# Reshaping a nanobody against a DUF1858 protein

The target was a DUF1858 domain-containing protein: MTITKEMTITEVVTKYPKTIPIFYKHGMGCLGCAAAQFENIEQGARAHGINIDELIADLNKVVAEQAQS

The starting binder was a nanobody (VHH) of 119 residues: QLQLVESGGGLVQAGGSLRLSCTASGRANFMGWFRQGPGKEREFVALIDLSDGSEYYADSVKGRFTISRDNAKNTLYLQMNSLKSEDTAVYYCAAFVLYSEDVRIYEYWGKGTRVTVSS

The predicted pose of the binder on its target:
């Protein structure tokens, strides 16, 4: 598992930009706002009512698919 | 400040085609298209990595939509073929600027262009 819920949202998207659409798919509002720059994925998911387990699974799926190509 | 202006929306019959354009005032790391249908949340449609040309599509549009860009005109395109009524939405152009040194991301959005697919 490459992406964990304790990583910050901005850390993840800057390192793995292919995760950008995954955050929007799950309803993670604003990736570029000041709050998102300091929140970890768990905090952001809780604040927006997002299922953390589904989000983490989708994020890691995108990263794993990139590595297989 | 990055500004995005969409154009090309309109009314089209099911099975038809339409091409959307988005002119950007500056450079970005990623650009793409999102859409919001009536009574629905905004959803991802397509994204392009402007550094290497990698394209990403939502499963619902794979094989029907193509994202591309003209670097000379700083313009992003979405070619939409085999349109269905469920493609009816306001389509938004988006751009993402990443600053790896500061670990920051900036997102910019157009005001949208409406696409209506009639049966």
């Amino acid at each position: 598992m490459t992406i964990t819920k304790e990583m910050t949202i901005t850390e993840v998207v800057t390192k793995y930009p292919k995760t950008i659409p995954i955050f929007y798919k799950h309803g993670m509002g604003c990736l570029g706002c000041a709050a998102a720059q300091f929140e970890n994925i768990e905090q952001g998911a809780r604040a927006h009512g997002i299922n953390i387990d589904e989000l983490i699974a989708d994020l890691n799926k995108v990263v794993a698919e990139q590595a297989q190509s | 400040q990055l500004q995005l202006v969409e154009s090309g929306g309109g009314l089209v019959q099911a099975g038809g085609s339409l091409r959307l354009s988005c002119t950007a005032s500056g450079r970005a790391n990623f650009m793409g298209w999102f859409r919001q249908g009536p009574g629905k949340e905004r959803e991802f449609v397509a994204l392009i990595d402007l550094s290497d040309g990698s394209e990403y599509y939502a499963d619902s549009v794979k094989g029907r939509f193509t994202i591309s860009r003209d670097n000379a005109k700083n313009t992003l395109y979405l070619q939409m073929n085999s349109l269905k009524s469920e493609d009816t939405a306001v389509y938004y152009c988006a751009a993402f600027v990443l600053y790896s040194e500061d670990v920051r991301i900036y997102e910019y959005w157009g005001k949208g262009t409406r696409v209506t697919v009639s049966s």

The site was mostly helical. The target offered a largely nonpolar patch of V13, P17, I20, P21, Y24 and L31, along with charged residues such as K18 and a loop at G29 and C30. Binder F30, F34, L47, F96, L98 and I105 covered the patch, while binder E107 hydrogen-bonded to target Y24 and the backbone of L31 and G32.

Numbering is sequential along each chain and follows no antibody scheme. Each variant was made from, and compared with, the best design so far, called the parent. All structures were modelled, and effects on binding were predicted from those models rather than measured.

## 1. L98I + V103P

L98I + V103P ranked level with the parent. Isoleucine kept leucine's packing against target P17. Proline only grazed target T10 and T14, whereas valine had rested on T10 and E11, suggesting that this packing was dispensable.

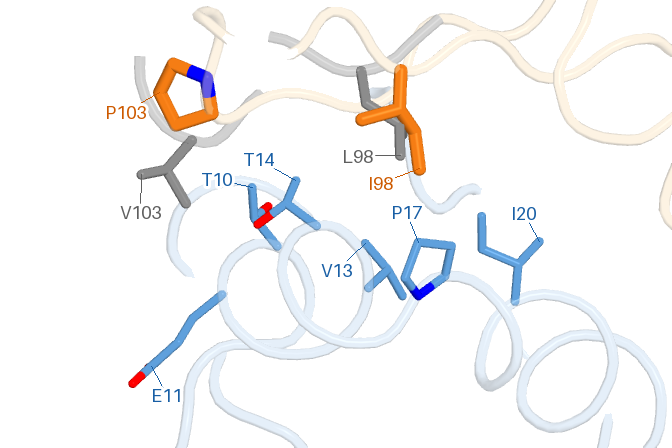
L98I + V103P near target T10, E11, T14 and P17, with old side chains gray, new ones orange and target residues blue. The close-ups each come from a single predicted structure, whose polar contacts are dashed; the text counts only contacts that most of the models share.

## 2. I105N

I105N left the ranking essentially unchanged. The polar asparagine gave up isoleucine's contacts with target V13, I20 and L31, and the binder shifted. Binder V103 left target E11 and met A35, while binder Y106 reached target V13, which may have compensated.

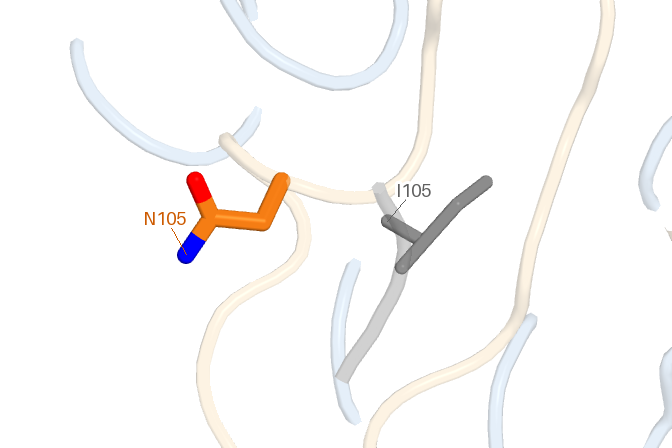
I105N, with the old binder laid onto the new pose.

## 3. V103I

The calculation neither favored nor disfavored V103I. Isoleucine still sat against target T10 and E11, and an added backbone hydrogen bond to T10 brought no clear benefit.

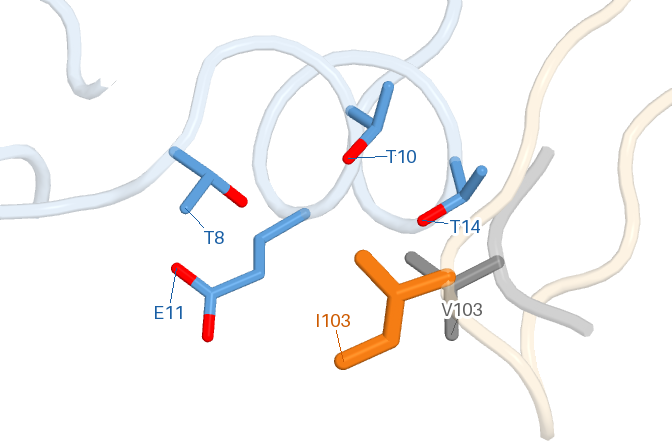
V103I beside target T10, E11 and T14.

## 4. F96Y + E107R

F96Y + E107R was predicted to bind worse. In the parent, both binder residues met target Y24, but the variant could not be placed reliably. Arginine cannot replace glutamate as a hydrogen-bond acceptor, a plausible cause, although tyrosine's added hydroxyl may also have mattered.

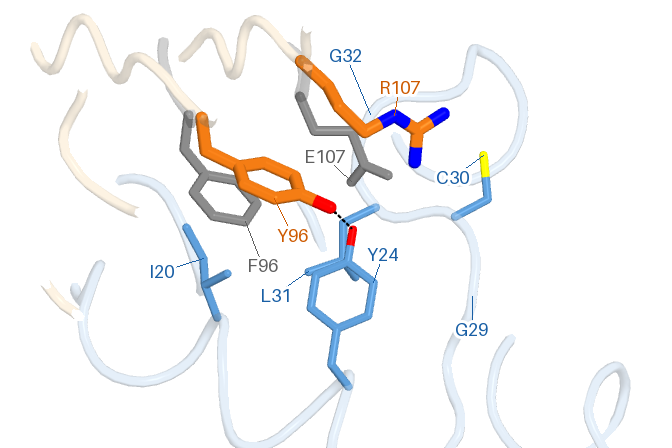
F96Y + E107R with target Y24, C30, L31 and G32.

## 5. Y56K + F96T

Y56K + F96T scored far below the parent. Binder Y56 had hydrogen-bonded to target K18, and binder F96 had leaned on target Y24. No dependable pose emerged, so repulsion between lysines and a loss of nonpolar packing are only possible explanations.

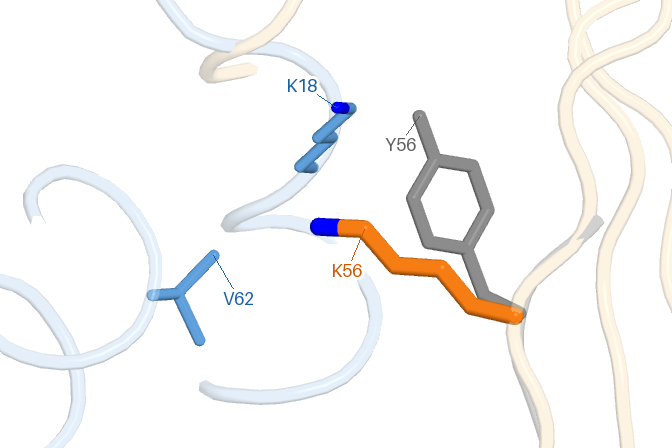
Y56K near target K18 and V62, with the variant laid onto the parent's pose.

## 6. L47K + F96D

The calculation strongly disfavored L47K + F96D. Both swaps put charges where nonpolar side chains had covered target P21 and Y24. Burying a charge is generally costly, though the variant's pose was too uncertain to confirm that reading.

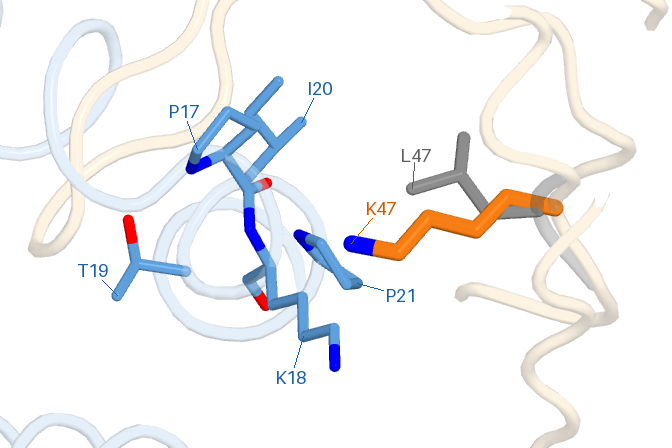
L47K near target K18, I20 and P21, with the variant laid onto the parent's pose.

## 7. L47V + I105Y

With L47V + I105Y, predicted binding stayed about the same. Valine preserved the contact with target P21. Tyrosine retained target V13, I20 and L31, reached G32 and hydrogen-bonded to Y24. There appeared to be room for a ring at binder position 105, although the pair brought no net gain.

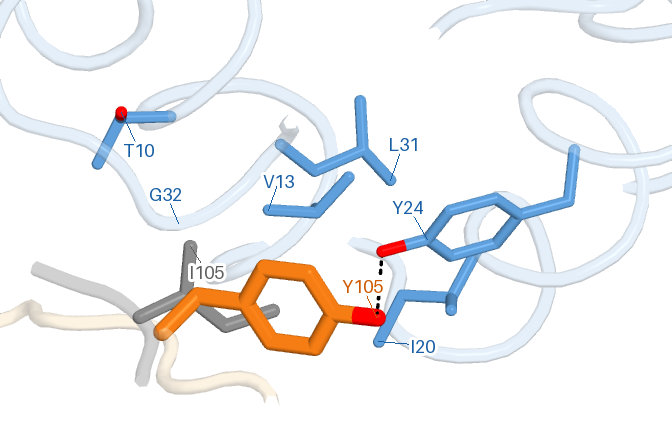
I105Y among target V13, I20, Y24, L31 and G32.

## 8. Y56W

Y56W ranked alongside the parent, which was still the starting design. Tryptophan traded tyrosine's hydrogen bond to target K18 for packing against the same lysine, apparently an even exchange.

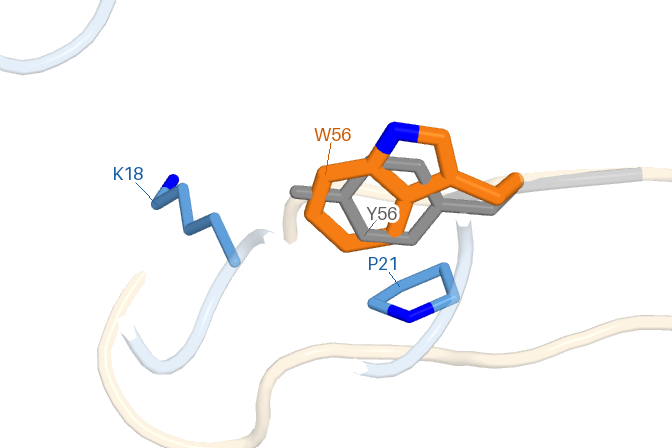
Y56W near target K18 and P21, with the old binder laid onto the new pose.

## 9. S54D

S54D was predicted to bind better and became the parent. Serine had made no consistent contact, whereas aspartate formed a salt bridge with target K18. That charge pairing probably explains the gain, even though binder K62 now lay near the similarly charged target K25.

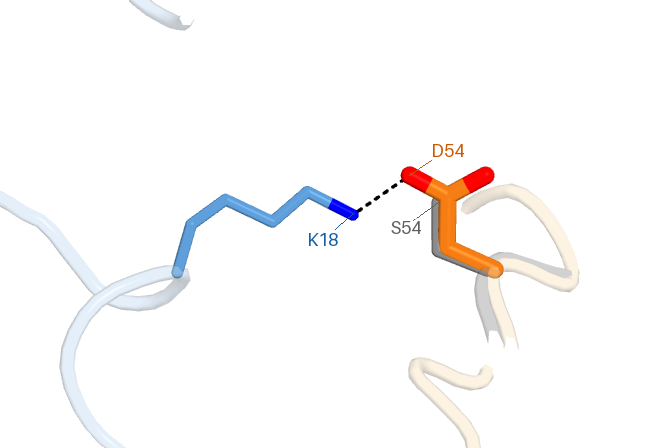
S54D beside target K18, with the old binder laid onto the new pose.

## 10. D49E + R104S

The modelled interface deteriorated with D49E + R104S. Glutamate kept the salt bridge to target K18, and serine, like arginine, only brushed the target. Binder I105 lost target I20, a possible cost, but binder K62 also moved away from target K25. The contacts gave no clear explanation.

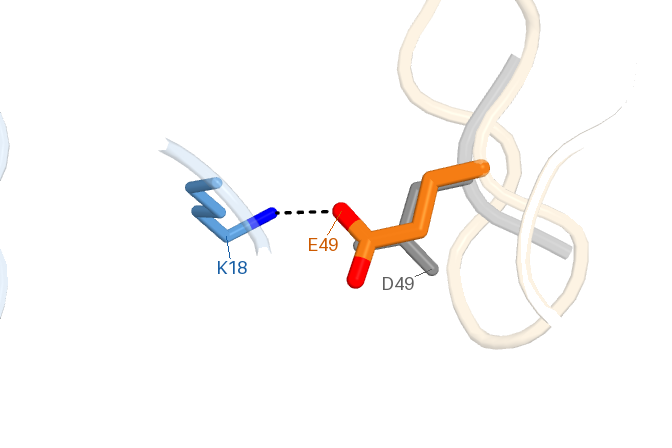
D49E beside target K18.

## 11. L98W + R104Y

L98W + R104Y ranked lower than the parent. Tryptophan retained target P17 and I20, and tyrosine settled against target Q37. However, binder F30 lost target I20, and binder V103 lost target T10 and E11. The bulky rings may have disturbed the surrounding fit.

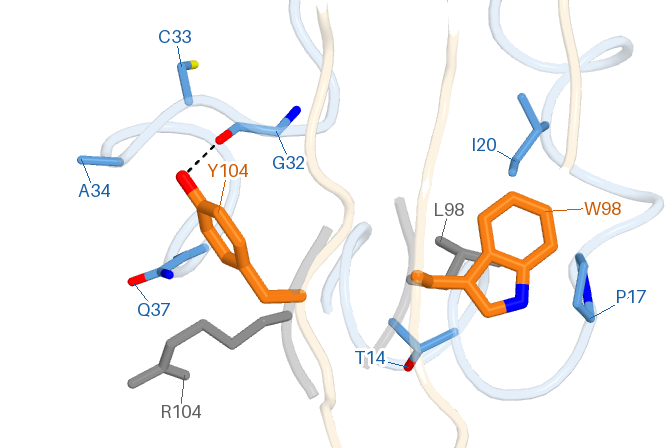
L98W + R104Y near target T14, P17, I20 and Q37.

## 12. F30W + I105F

F30W + I105F scored above the parent, and both swaps were carried forward. Binder W30 exchanged target P17 for K18 while keeping I20 and P21. Binder F105 added target G32 to isoleucine's contacts, and binder F96 reached target I20. Fuller nonpolar packing may have helped, as may the separation of binder K62 from target K25. Neither swap was tested alone.

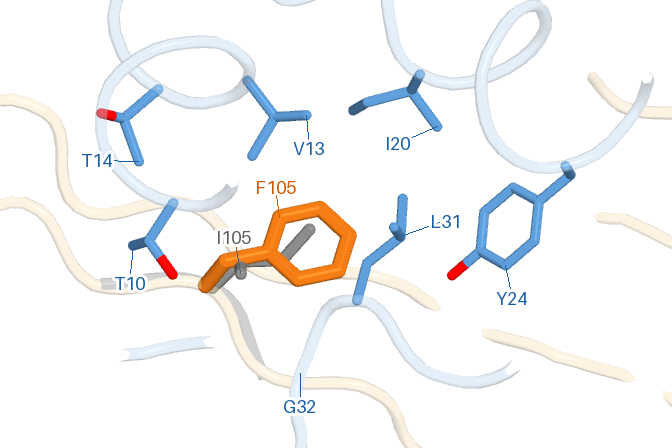
I105F among target V13, I20, L31 and G32.

## 13. L98I

L98I made no appreciable difference to the ranking. Isoleucine stayed on target P17 and exchanged I20 for T14. As in variant 1, this position seemed to accept either aliphatic shape.

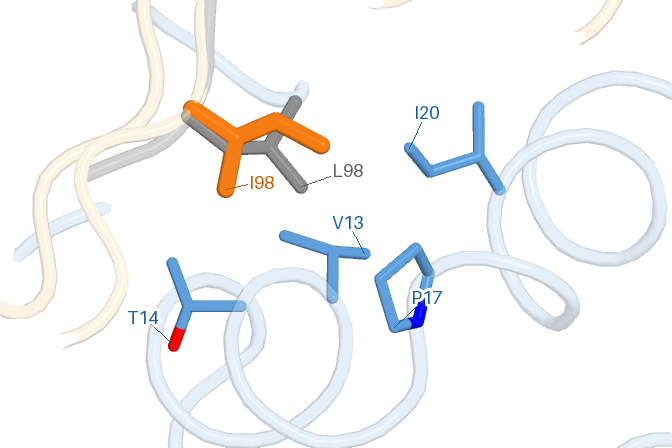
L98I near target T14, P17 and I20.

## 14. R104S + F105M

R104S + F105M was disfavored by the calculation. Methionine held target V13 and L31 but lost I20 and G32, and binder F96 also lost target I20. Thinner packing is a reasonable explanation. Yet every variant that replaced binder R104 ranked lower, so that swap may have mattered despite its light contact.

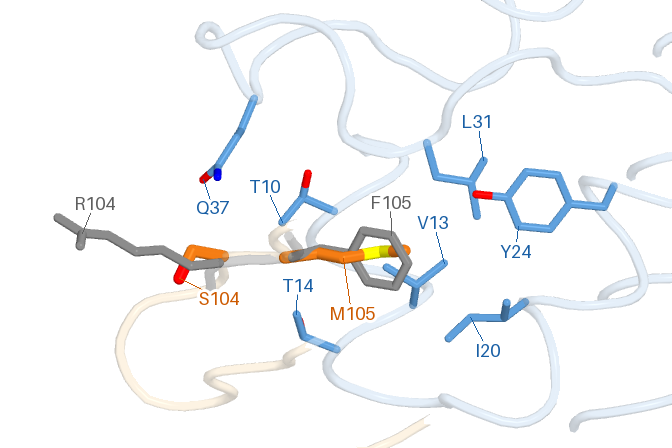
R104S + F105M near target T14, V13, I20 and L31.

## 15. W30F + F96V

The modelled interface improved with W30F + F96V, making this the parent. The restored binder F30 regained target P17 in place of K18, while V96 kept target Y24 but left I20.

Elsewhere, binder F34, L47 and Y56 gained contacts with target G29, Y24 and K18, respectively. Binder V103 lost target T10 and E11, and binder F105 lost target I20. The smaller side chains may have let their neighbors settle differently, but neither swap can take sole credit.

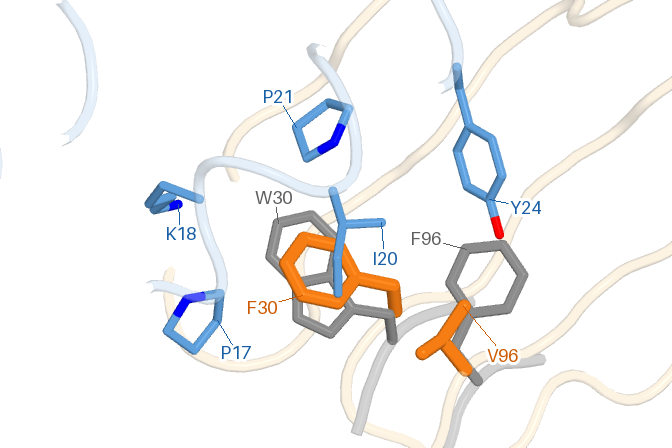
W30F + F96V near target P17, I20, P21 and Y24.

## 16. L47Y + Y56R

L47Y + Y56R was predicted to bind far worse. Tyrosine added packing against target I20, while arginine kept target P21 but lost the hydrogen bond to K18. Binder F30 and F34 lost target P21 and G29, respectively. Crowding at binder position 47, positive charge near target K18, or both may have been responsible.

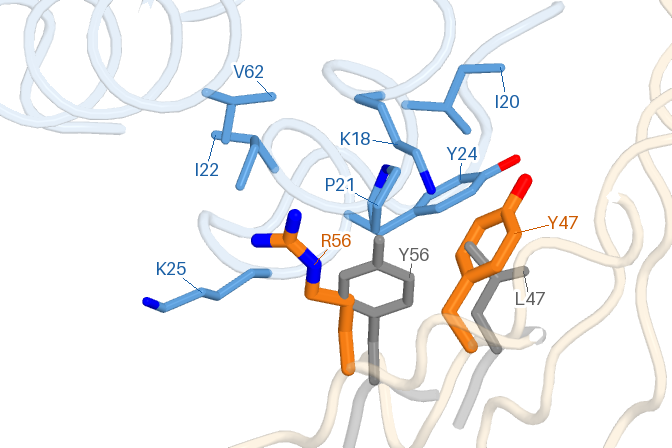
L47Y + Y56R near target K18, I20, P21 and Y24.

## The final design

Variant 15 was the best overall and ranked far higher than the start, from which it differed by S54D + F96V + I105F.

Its sequence was: QLQLVESGGGLVQAGGSLRLSCTASGRANFMGWFRQGPGKEREFVALIDLSDGDEYYADSVKGRFTISRDNAKNTLYLQMNSLKSEDTAVYYCAAVVLYSEDVRFYEYWGKGTRVTVSS

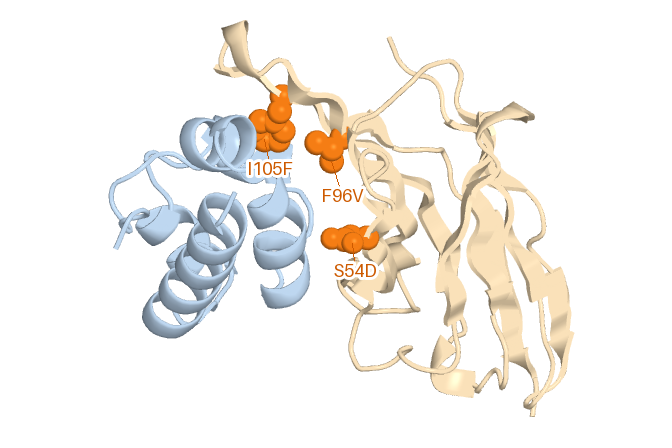
The final complex, with the target pale blue, the binder pale orange and side chains that differ from the start as orange spheres.

## What this target wants

The predictions favored negative charge around target K18. In the confidently modelled final interface, binder D49, D52 and D54 formed salt bridges with it, and S54D was the only gain traced to a single swap. At binder position 56, either tyrosine or tryptophan served.

They also favored nonpolar cover over target P17, I20, P21 and Y24, supplied by binder F30, F34, F44, L47, V96 and L98. Modest aliphatic side chains sufficed at positions 47, 96 and 98. Binder F105 lay against target T10, V13, L31, G32 and A35, although its position had earlier tolerated even asparagine. Binder E107 provided hydrogen bonds to target Y24 and the backbone of L31 and G32, suggesting a need for an acceptor there. Binder position 103 was forgiving.

The warnings all came from paired swaps, so individual blame is uncertain. Within that limit, the predictions favor keeping binder R104 and E107, and avoiding positive charge at 56, polar or charged groups at 96, lysine or tyrosine at 47, and tryptophan at 98.